The target is a polyhydroxyalkanoic acid synthase from unclassified Xanthomonadales, or possibly one domain of it: MATWTVSRSSNRPGGFWHDRRVRSQTGTTMSQISIIRKHDKSMKAAKSAVNKVAAAIAKKFSVEHQWEDNILHFSRSGVDGHIALSQGQVEVHVKLGFLLMFIREPVATEIERVLDKEFG

The starting design is an 89-residue minibinder: HPLTASERLFRAIVRFARISGAKLRAARRLAKISPRAGRRAFDRLVREMERTLDRVRRFMEAHPELTPEDHKLYRDALDAAEIPYILFN

Predicted starting complex, target first:
């Protein structure tokens, strides 16, 4: 903990996938997480629940996030994702940079836990 | 023939990510059985990650021919290394 101070000051969107050299030379080498849950909330209540999920993800993973219609986008270096909200369903989709592919399952499990707390 | 400094850096960082990821998963599994044993395994992993990243930093300081892309790869590794702390704690 004491030796890692550099990455705590900022969270930059799309670091791994926006590098022209990586994108043009290697193609898309990413791990993906997809989690889908049904819900019986009103859209107002569902948006409130998604805001709580987003706040928890942002606090824990230091991601930036913003709504665009019924889709909440979030990102940091090595993590790019969104929460798509519709009547009766919420979907979480995350793309992980290649250095995080070795911990995809732990990341997915934690996101699933946070999501299920509000939608489960 | 010998690897370039850039190739050595890339291999070291990939190995770092692979080994650290495996040990994180093992520590998390152990914590489900014994929280104290899992914590000890994670603390050991943290020290190993710190030593490895420090060794890579020193390698980079010794190799001025490394490119801006090489330095970005190291910064990306530092950012990625934050995730195990997040996931375990």
């Amino acid at each position: 903990m004491a030796t890692w101070t550099v990455s705590r000051s900022s969270n930059r969107p799309g670091g791994f996938w926006h590098d022209r050299r990586v994108r043009s030379q290697t193609g898309t080498t990413m791990s993906q997480i997809s989690i889908i849950r049904k819900h019986d909330k009103s859209m107002k209540a569902a948006k409130s629940a998604v805001n709580k999920v987003a706040a928890a993800i942002a606090k824990k993973f230091s991601v930036e996030h913003q709504w665009e219609d019924n889709i909440l986008h979030f990102s940091r270096s090595g993590v790019d994702g969104h929460i798509a909200l519709s009547q009766g369903q919420v979907e979480v989709h995350v793309k992980l940079g290649f250095l995080l592919m070795f911990i995809r399952e732990p990341v997915a499990t934690e996101i699933e836990r946070v999501l299920d707390k509000e939608f489960g | 023939h010998p690897l370039t400094a850039s190739e050595r850096l890339f291999r070291a960082i990939v190995r770092f990510a692979r080994i650290s990821g495996a040990k994180l998963r093992a520590a998390r599994r152990l914590a489900k059985i014994s929280p104290r044993a899992g914590r000890r395994a994670f603390d050991r992993l943290v020290r190993e990650m710190e030593r490895t990243l420090d060794r890579v930093r020193r390698f980079m300081e010794a190799h001025p021919e490394l490119t801006p892309e090489d330095h970005k790869l190291y910064r990306d590794a530092l950012d990625a290394a934050e995730i195990p702390y997040i996931l375990f704690n």

The site centres on a hydrophobic, helical stretch of the target. Binder helix 1 lies against target F98, L99, F102, I103 and P106. Helix 3 covers target L100, I103 and F61 and reaches a polar edge at target R76 and S77.

Every structure and binding outcome here is a computational prediction, and none comes from an assay. Each step makes one or two substitutions in the incumbent, the best binder so far.

## Step 1: I83K

I83K is predicted to make binding far looser, and the starting design stays. In helix 3, I83 rests against target L100 and I103, whereas the lysine variant has no reliable pose. The likely cost is placing a charge among hydrocarbon side chains.

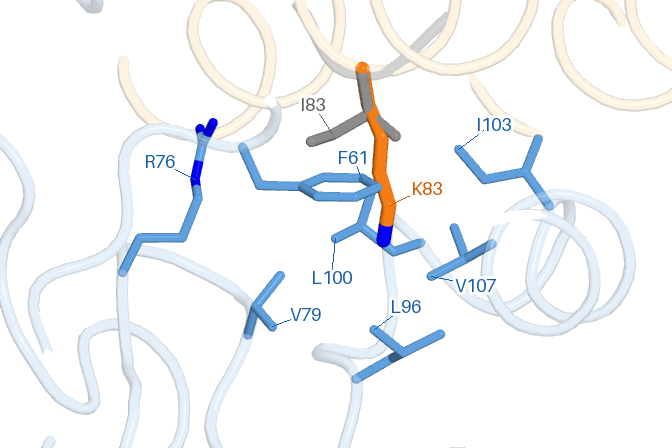
I83K is overlaid on the earlier pose near target F61, L100 and I103, with the old side chain gray, the new one orange and target residues blue. These views use one predicted model apiece and draw its polar contacts as dashes; a bond that most other predictions lack is treated as absent in the text.

## Step 2: E50T

The E50T variant is modelled as a far worse binder and is dropped. E50, in helix 2, only grazes target M1, T3 and W4. Such light contacts do not explain why threonine leaves the binder without a dependable placement.

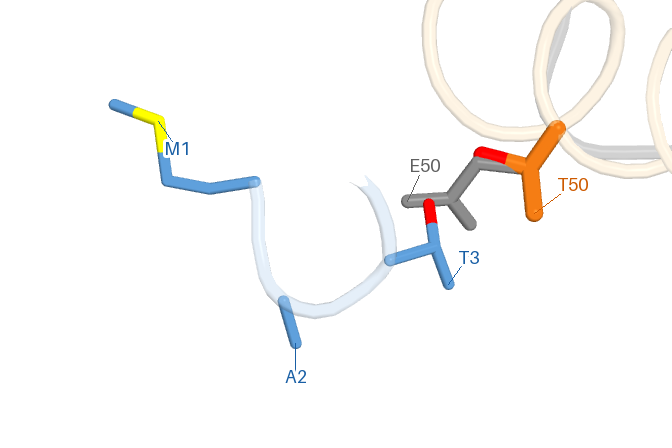
E50T is overlaid on the earlier pose beside target M1, A2 and T3.

## Step 3: L73M

With L73M, computed binding is weaker, so leucine stays. L73 in helix 3 meets target F98. Flexible methionine may fit this ring less well, although the variant's pose is too uncertain to tell.

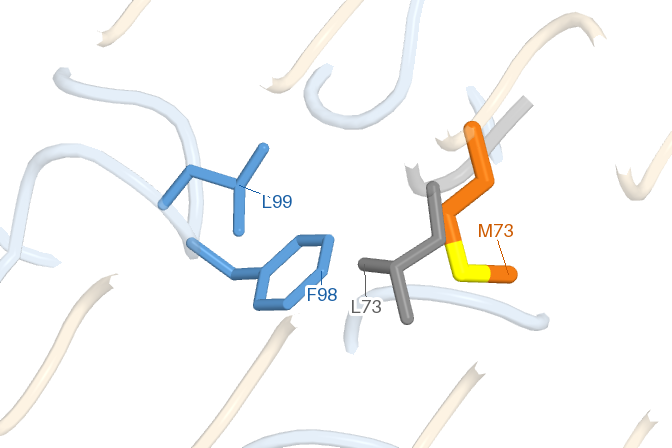
L73M is shown with target F98 and L99.

## Step 4: F10L

F10L lowers predicted affinity and is set aside. F10 also meets target F98, from helix 1. The variant cannot be placed with confidence, perhaps because leucine offers less surface than an aromatic ring.

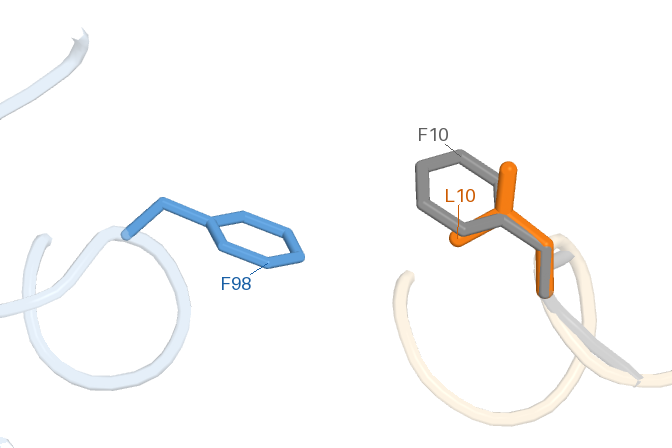
F10L is overlaid on the earlier pose beside target F98.

## Step 5: A17I

A17I is expected to weaken affinity greatly, and alanine stays. A17 in helix 1 nestles against target L99 and F102. No convincing complex emerges with isoleucine, which suggests too little room for a branched side chain.

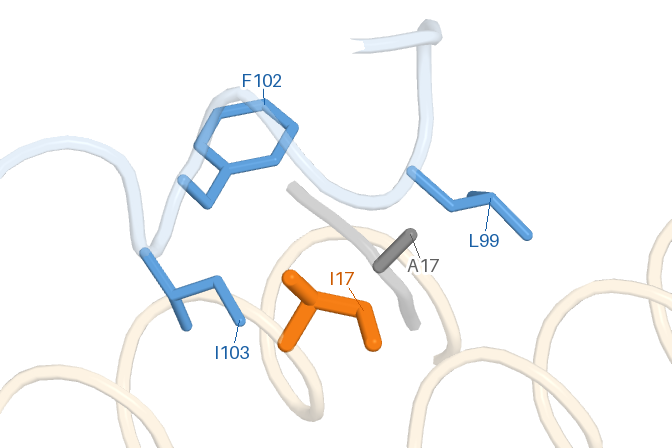
A17I is shown with target L99, F102 and I103.

## Step 6: D79N and I86A

Together, D79N and I86A give a better predicted interface, and this variant becomes the incumbent. Both lie in helix 3. N79 keeps the backbone hydrogen bond to target R76 but loses aspartate's hydrogen bond and packing with target S77. Where I86 leaned on target K60 and F61, A86 makes a backbone hydrogen bond to that lysine.

Elsewhere, binder F10 gains contact with target Q25, and binder I83 with target F61. The smaller alanine may let the helix settle closer, but neither substitution can be credited alone.

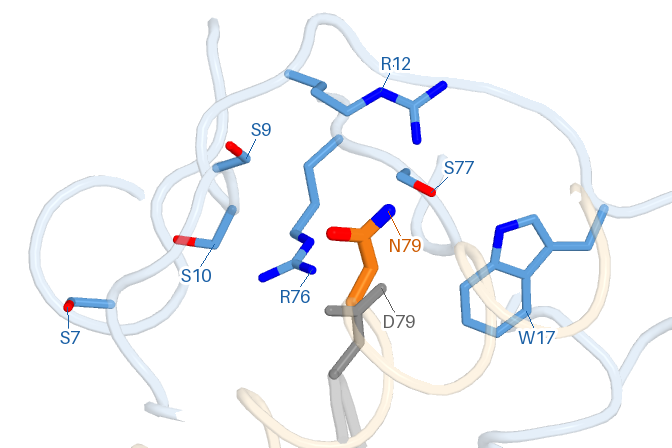
D79N is shown with target residues including R12, W17, R76 and S77.

## Step 7: A17M and G21M

A17M with G21M is predicted to bind more loosely, and the incumbent stands. M17 retains the contacts with target L99 and F102, while M21 presses on target F102 and I103, which glycine hardly reached. Binder L73 gains target L99, but binder F10, L24 and R28 lose target V22, I103 and P106, respectively. The added bulk may prop helix 1 away from the surface.

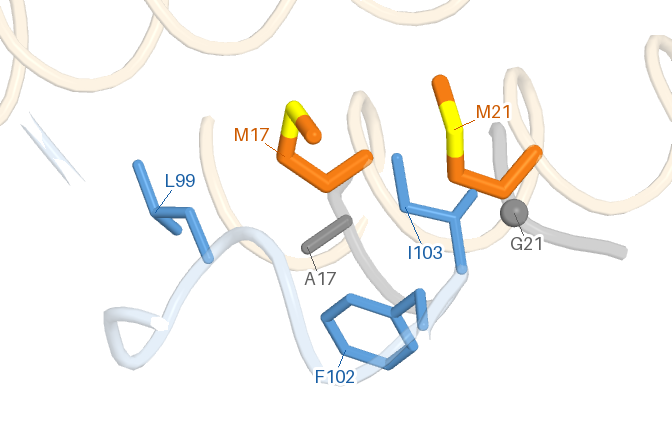
A17M and G21M are shown with target L99, F102 and I103.

## Step 8: G21V

The G21V variant is a far worse binder in the model and is discarded. Glycine's glancing contact with target F102 and I103 gives way to an unresolved pose. As with methionine, this suggests that helix 1 passes too close to welcome a bulky side chain.

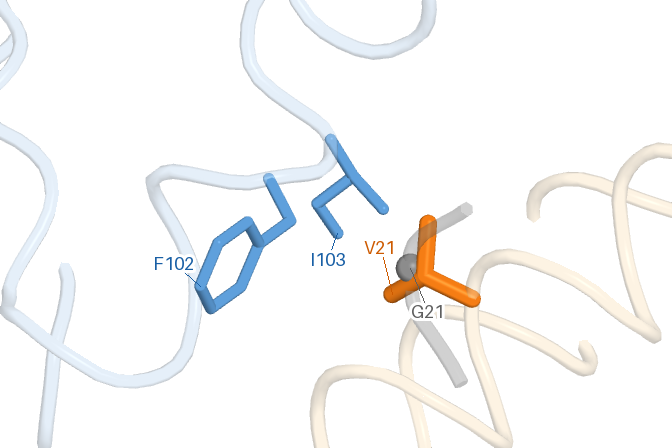
G21V is shown with target F102 and I103.

## Step 9: L53Y

With L53Y, computed binding is much weaker, so leucine stays. L53 in helix 2 touches target W4, and the variant has no trustworthy pose. Tyrosine's larger ring and polar hydroxyl may disturb that contact or the binder's own packing.

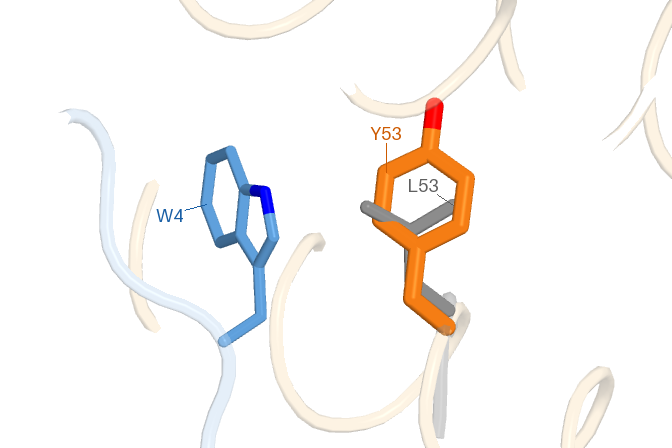
L53Y is overlaid on the earlier pose beside target W4.

## Step 10: R18V and A80L

R18V with A80L roughly maintains predicted affinity, and neither is carried forward. In helix 1, valine contacts target F102 as arginine did. In helix 3, A80 touched target L99 and L100, whereas L80 touches target L100 and I103.

As the pose shifts, binder L24 gains target P106, binder L73 gains target L99, and binder N79 adds a hydrogen bond to target R76. Binder F10 loses target R21, V22 and Q25, so gains and losses may cancel.

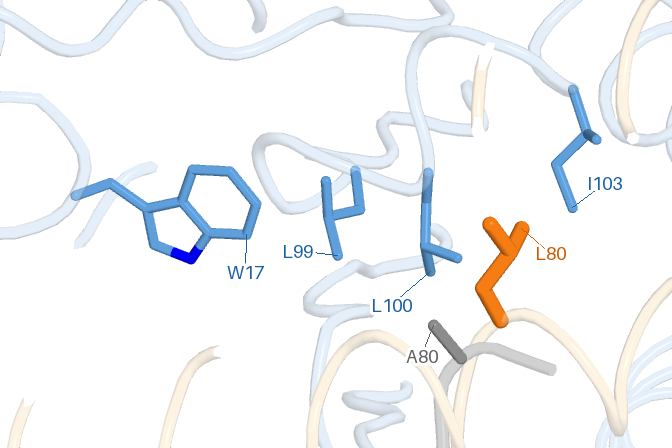
A80L is shown with target W17, L99, L100 and I103.

## Step 11: L53K and A80Y

L53K with A80Y is expected to weaken affinity sharply, and the incumbent stands. L53 meets target W4 and A80 meets target L99 and L100, but the variant's contacts cannot be assigned. Both substitutions bring polar groups to hydrophobic contacts, and either could be responsible.

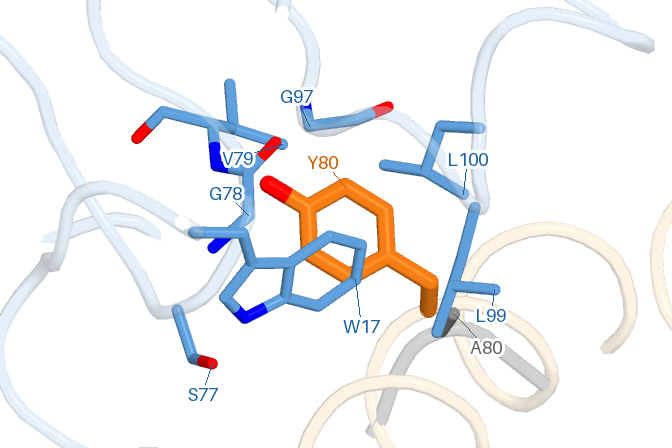
A80Y is overlaid on the earlier pose near target S77, V79, L99 and L100.

## Step 12: A80F

A80F gives a far better predicted interface and joins the incumbent. Phenylalanine keeps alanine's contacts with target L99 and L100 and extends to target I103. The binder shifts, bringing its V14 against target F102, while its F10 leaves target R21, V22 and Q25.

The ring probably fills hydrophobic space that alanine left empty, spanning three residues where leucine reached two. Leucine and tyrosine each came with a second substitution, so neither offers a clean comparison.

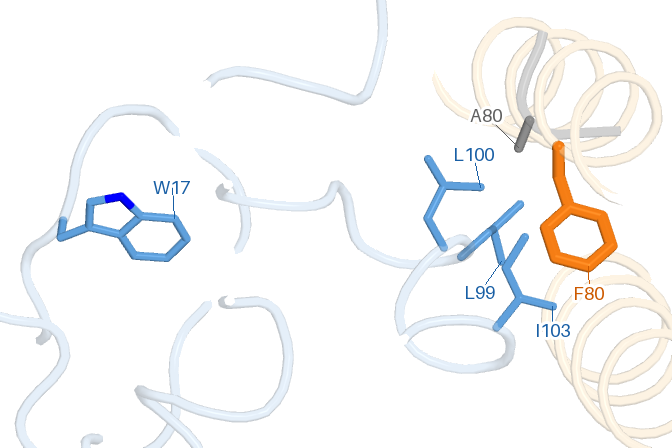
A80F is shown with target W17, L99, L100 and I103.

## Step 13: A17Y and E82D

A17Y with E82D is predicted to bind far more loosely and is dropped. No credible pose results. Tyrosine may crowd target L99 and F102 where A17 fitted, and the shorter aspartate may miss the salt bridge that E82 makes from helix 3 to target R76. The two effects cannot be separated.

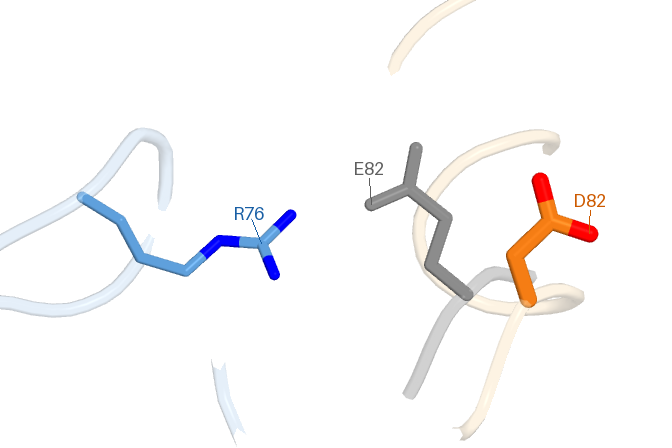
E82D is overlaid on the earlier pose beside target R76.

## Step 14: R57E and I83F

The variant with R57E and I83F is modelled as a far better binder and becomes the incumbent. Position 57, in helix 2, has no lasting target contact before or after. F83 keeps isoleucine's contacts with target F61, L100 and I103 and adds target R76 and V79.

In the shifted pose, binder R28 forms a salt bridge with target E110, binder L87 reaches target I103, and binder N89 makes a backbone hydrogen bond to target K60. Fuller packing by the ring is a plausible cause, consistent with lysine's poor showing there, but R57E may also contribute.

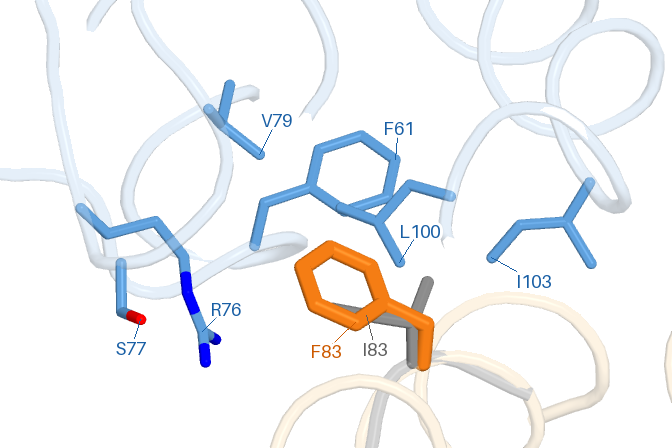
I83F is shown among target F61, R76, V79, L100 and I103, with the old binder overlaid on the new pose.

## Step 15: A86F

With A86F, computed binding is about level with the incumbent's, so alanine stays. Both residues make a backbone hydrogen bond to target K60 and touch target F61. The pose shifts and the ring also reaches target R76, but extra surface at this end of helix 3 appears to add little.

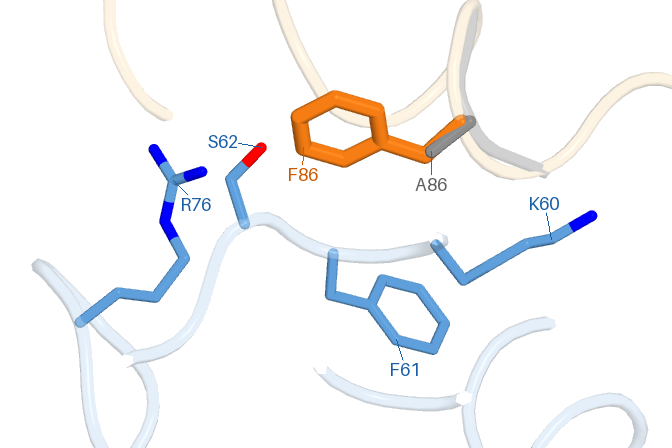
A86F is shown near target K60, F61 and R76, with the old binder overlaid on the new pose.

## Step 16: E7D and R25K

E7D with R25K greatly lowers predicted affinity and is set aside. In helix 1, E7 makes no persistent target contact, while R25 hydrogen bonds to the backbone of target F102 and lies against target P106. The variant's placement is uncertain. Lysine may lack the reach and geometry of arginine's guanidinium group, though an effect of E7D cannot be excluded.

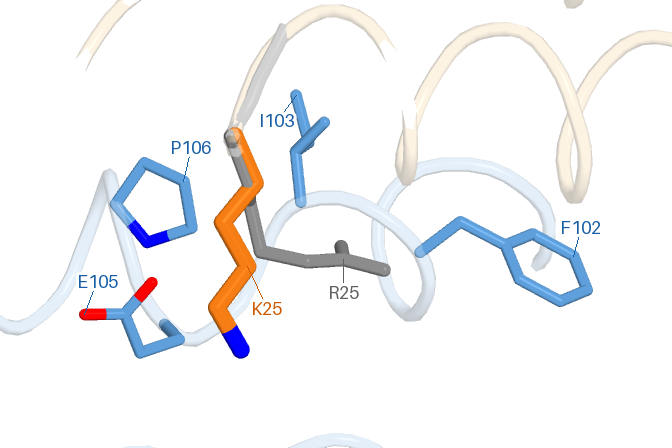
R25K is overlaid on the earlier pose near target F102, E105 and P106.

## Step 17: E7S and L73N

E7S with L73N gives a predicted interface about equal to the incumbent's, and neither is kept. Position 7 still has no regular target partner. L73 by now only brushes target L99, and N73 holds no stable contact in the shifted pose. Position 73 may matter less than it did in the starting design, where it met target F98.

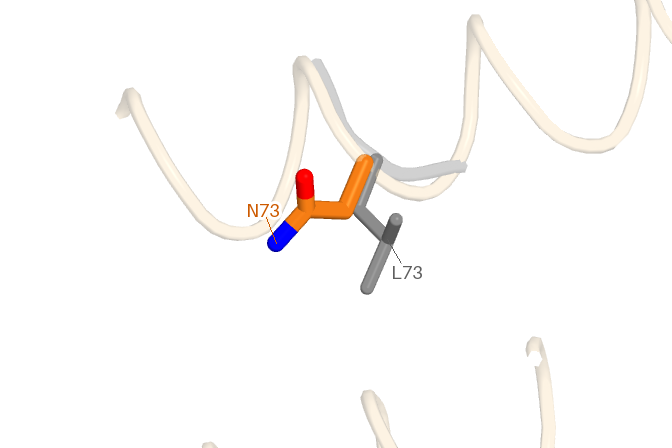
L73N is shown with the old binder overlaid on the new pose and no target residue near enough to draw.

## What the predictions favor

The best design is the one from step 14. It carries R57E, D79N, A80F, I83F and I86A, has a confidently modelled interface, and is predicted to bind far better than the start.

Its sequence is: HPLTASERLFRAIVRFARISGAKLRAARRLAKISPRAGRRAFDRLVREMERTLDRVERFMEAHPELTPEDHKLYRDALNFAEFPYALFN

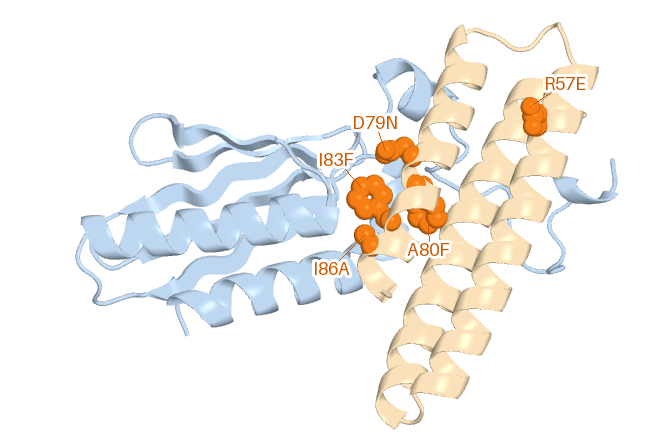
The final complex is shown with the target pale blue, the binder pale orange and the side chains that differ from the start as orange spheres.

The predictions favor large, nonpolar rings on binder helix 3. F80 covers target L99, L100 and I103 and is the only gain traced to a single substitution. F83, introduced with R57E, extends the patch across target F61 and V79, and binder L87 continues it to target P106 and V107. Alanine suffices at binder position 86.

On helix 1, they favor small residues, A17 and G21, where the binder passes target F102, and the aromatic F10 against target F98. Polar contacts border this core: binder R25 bonds to the backbone of target F102, binder R28 pairs with target E110, and binder N79 and E82 engage target R76.

The predictions disfavor bulk at binder positions 17 and 21, lysine at 83, and the replacements tried for E50 and L53 in helix 2. Shortening binder R25 or E82 also looks risky, although each was changed only alongside another substitution.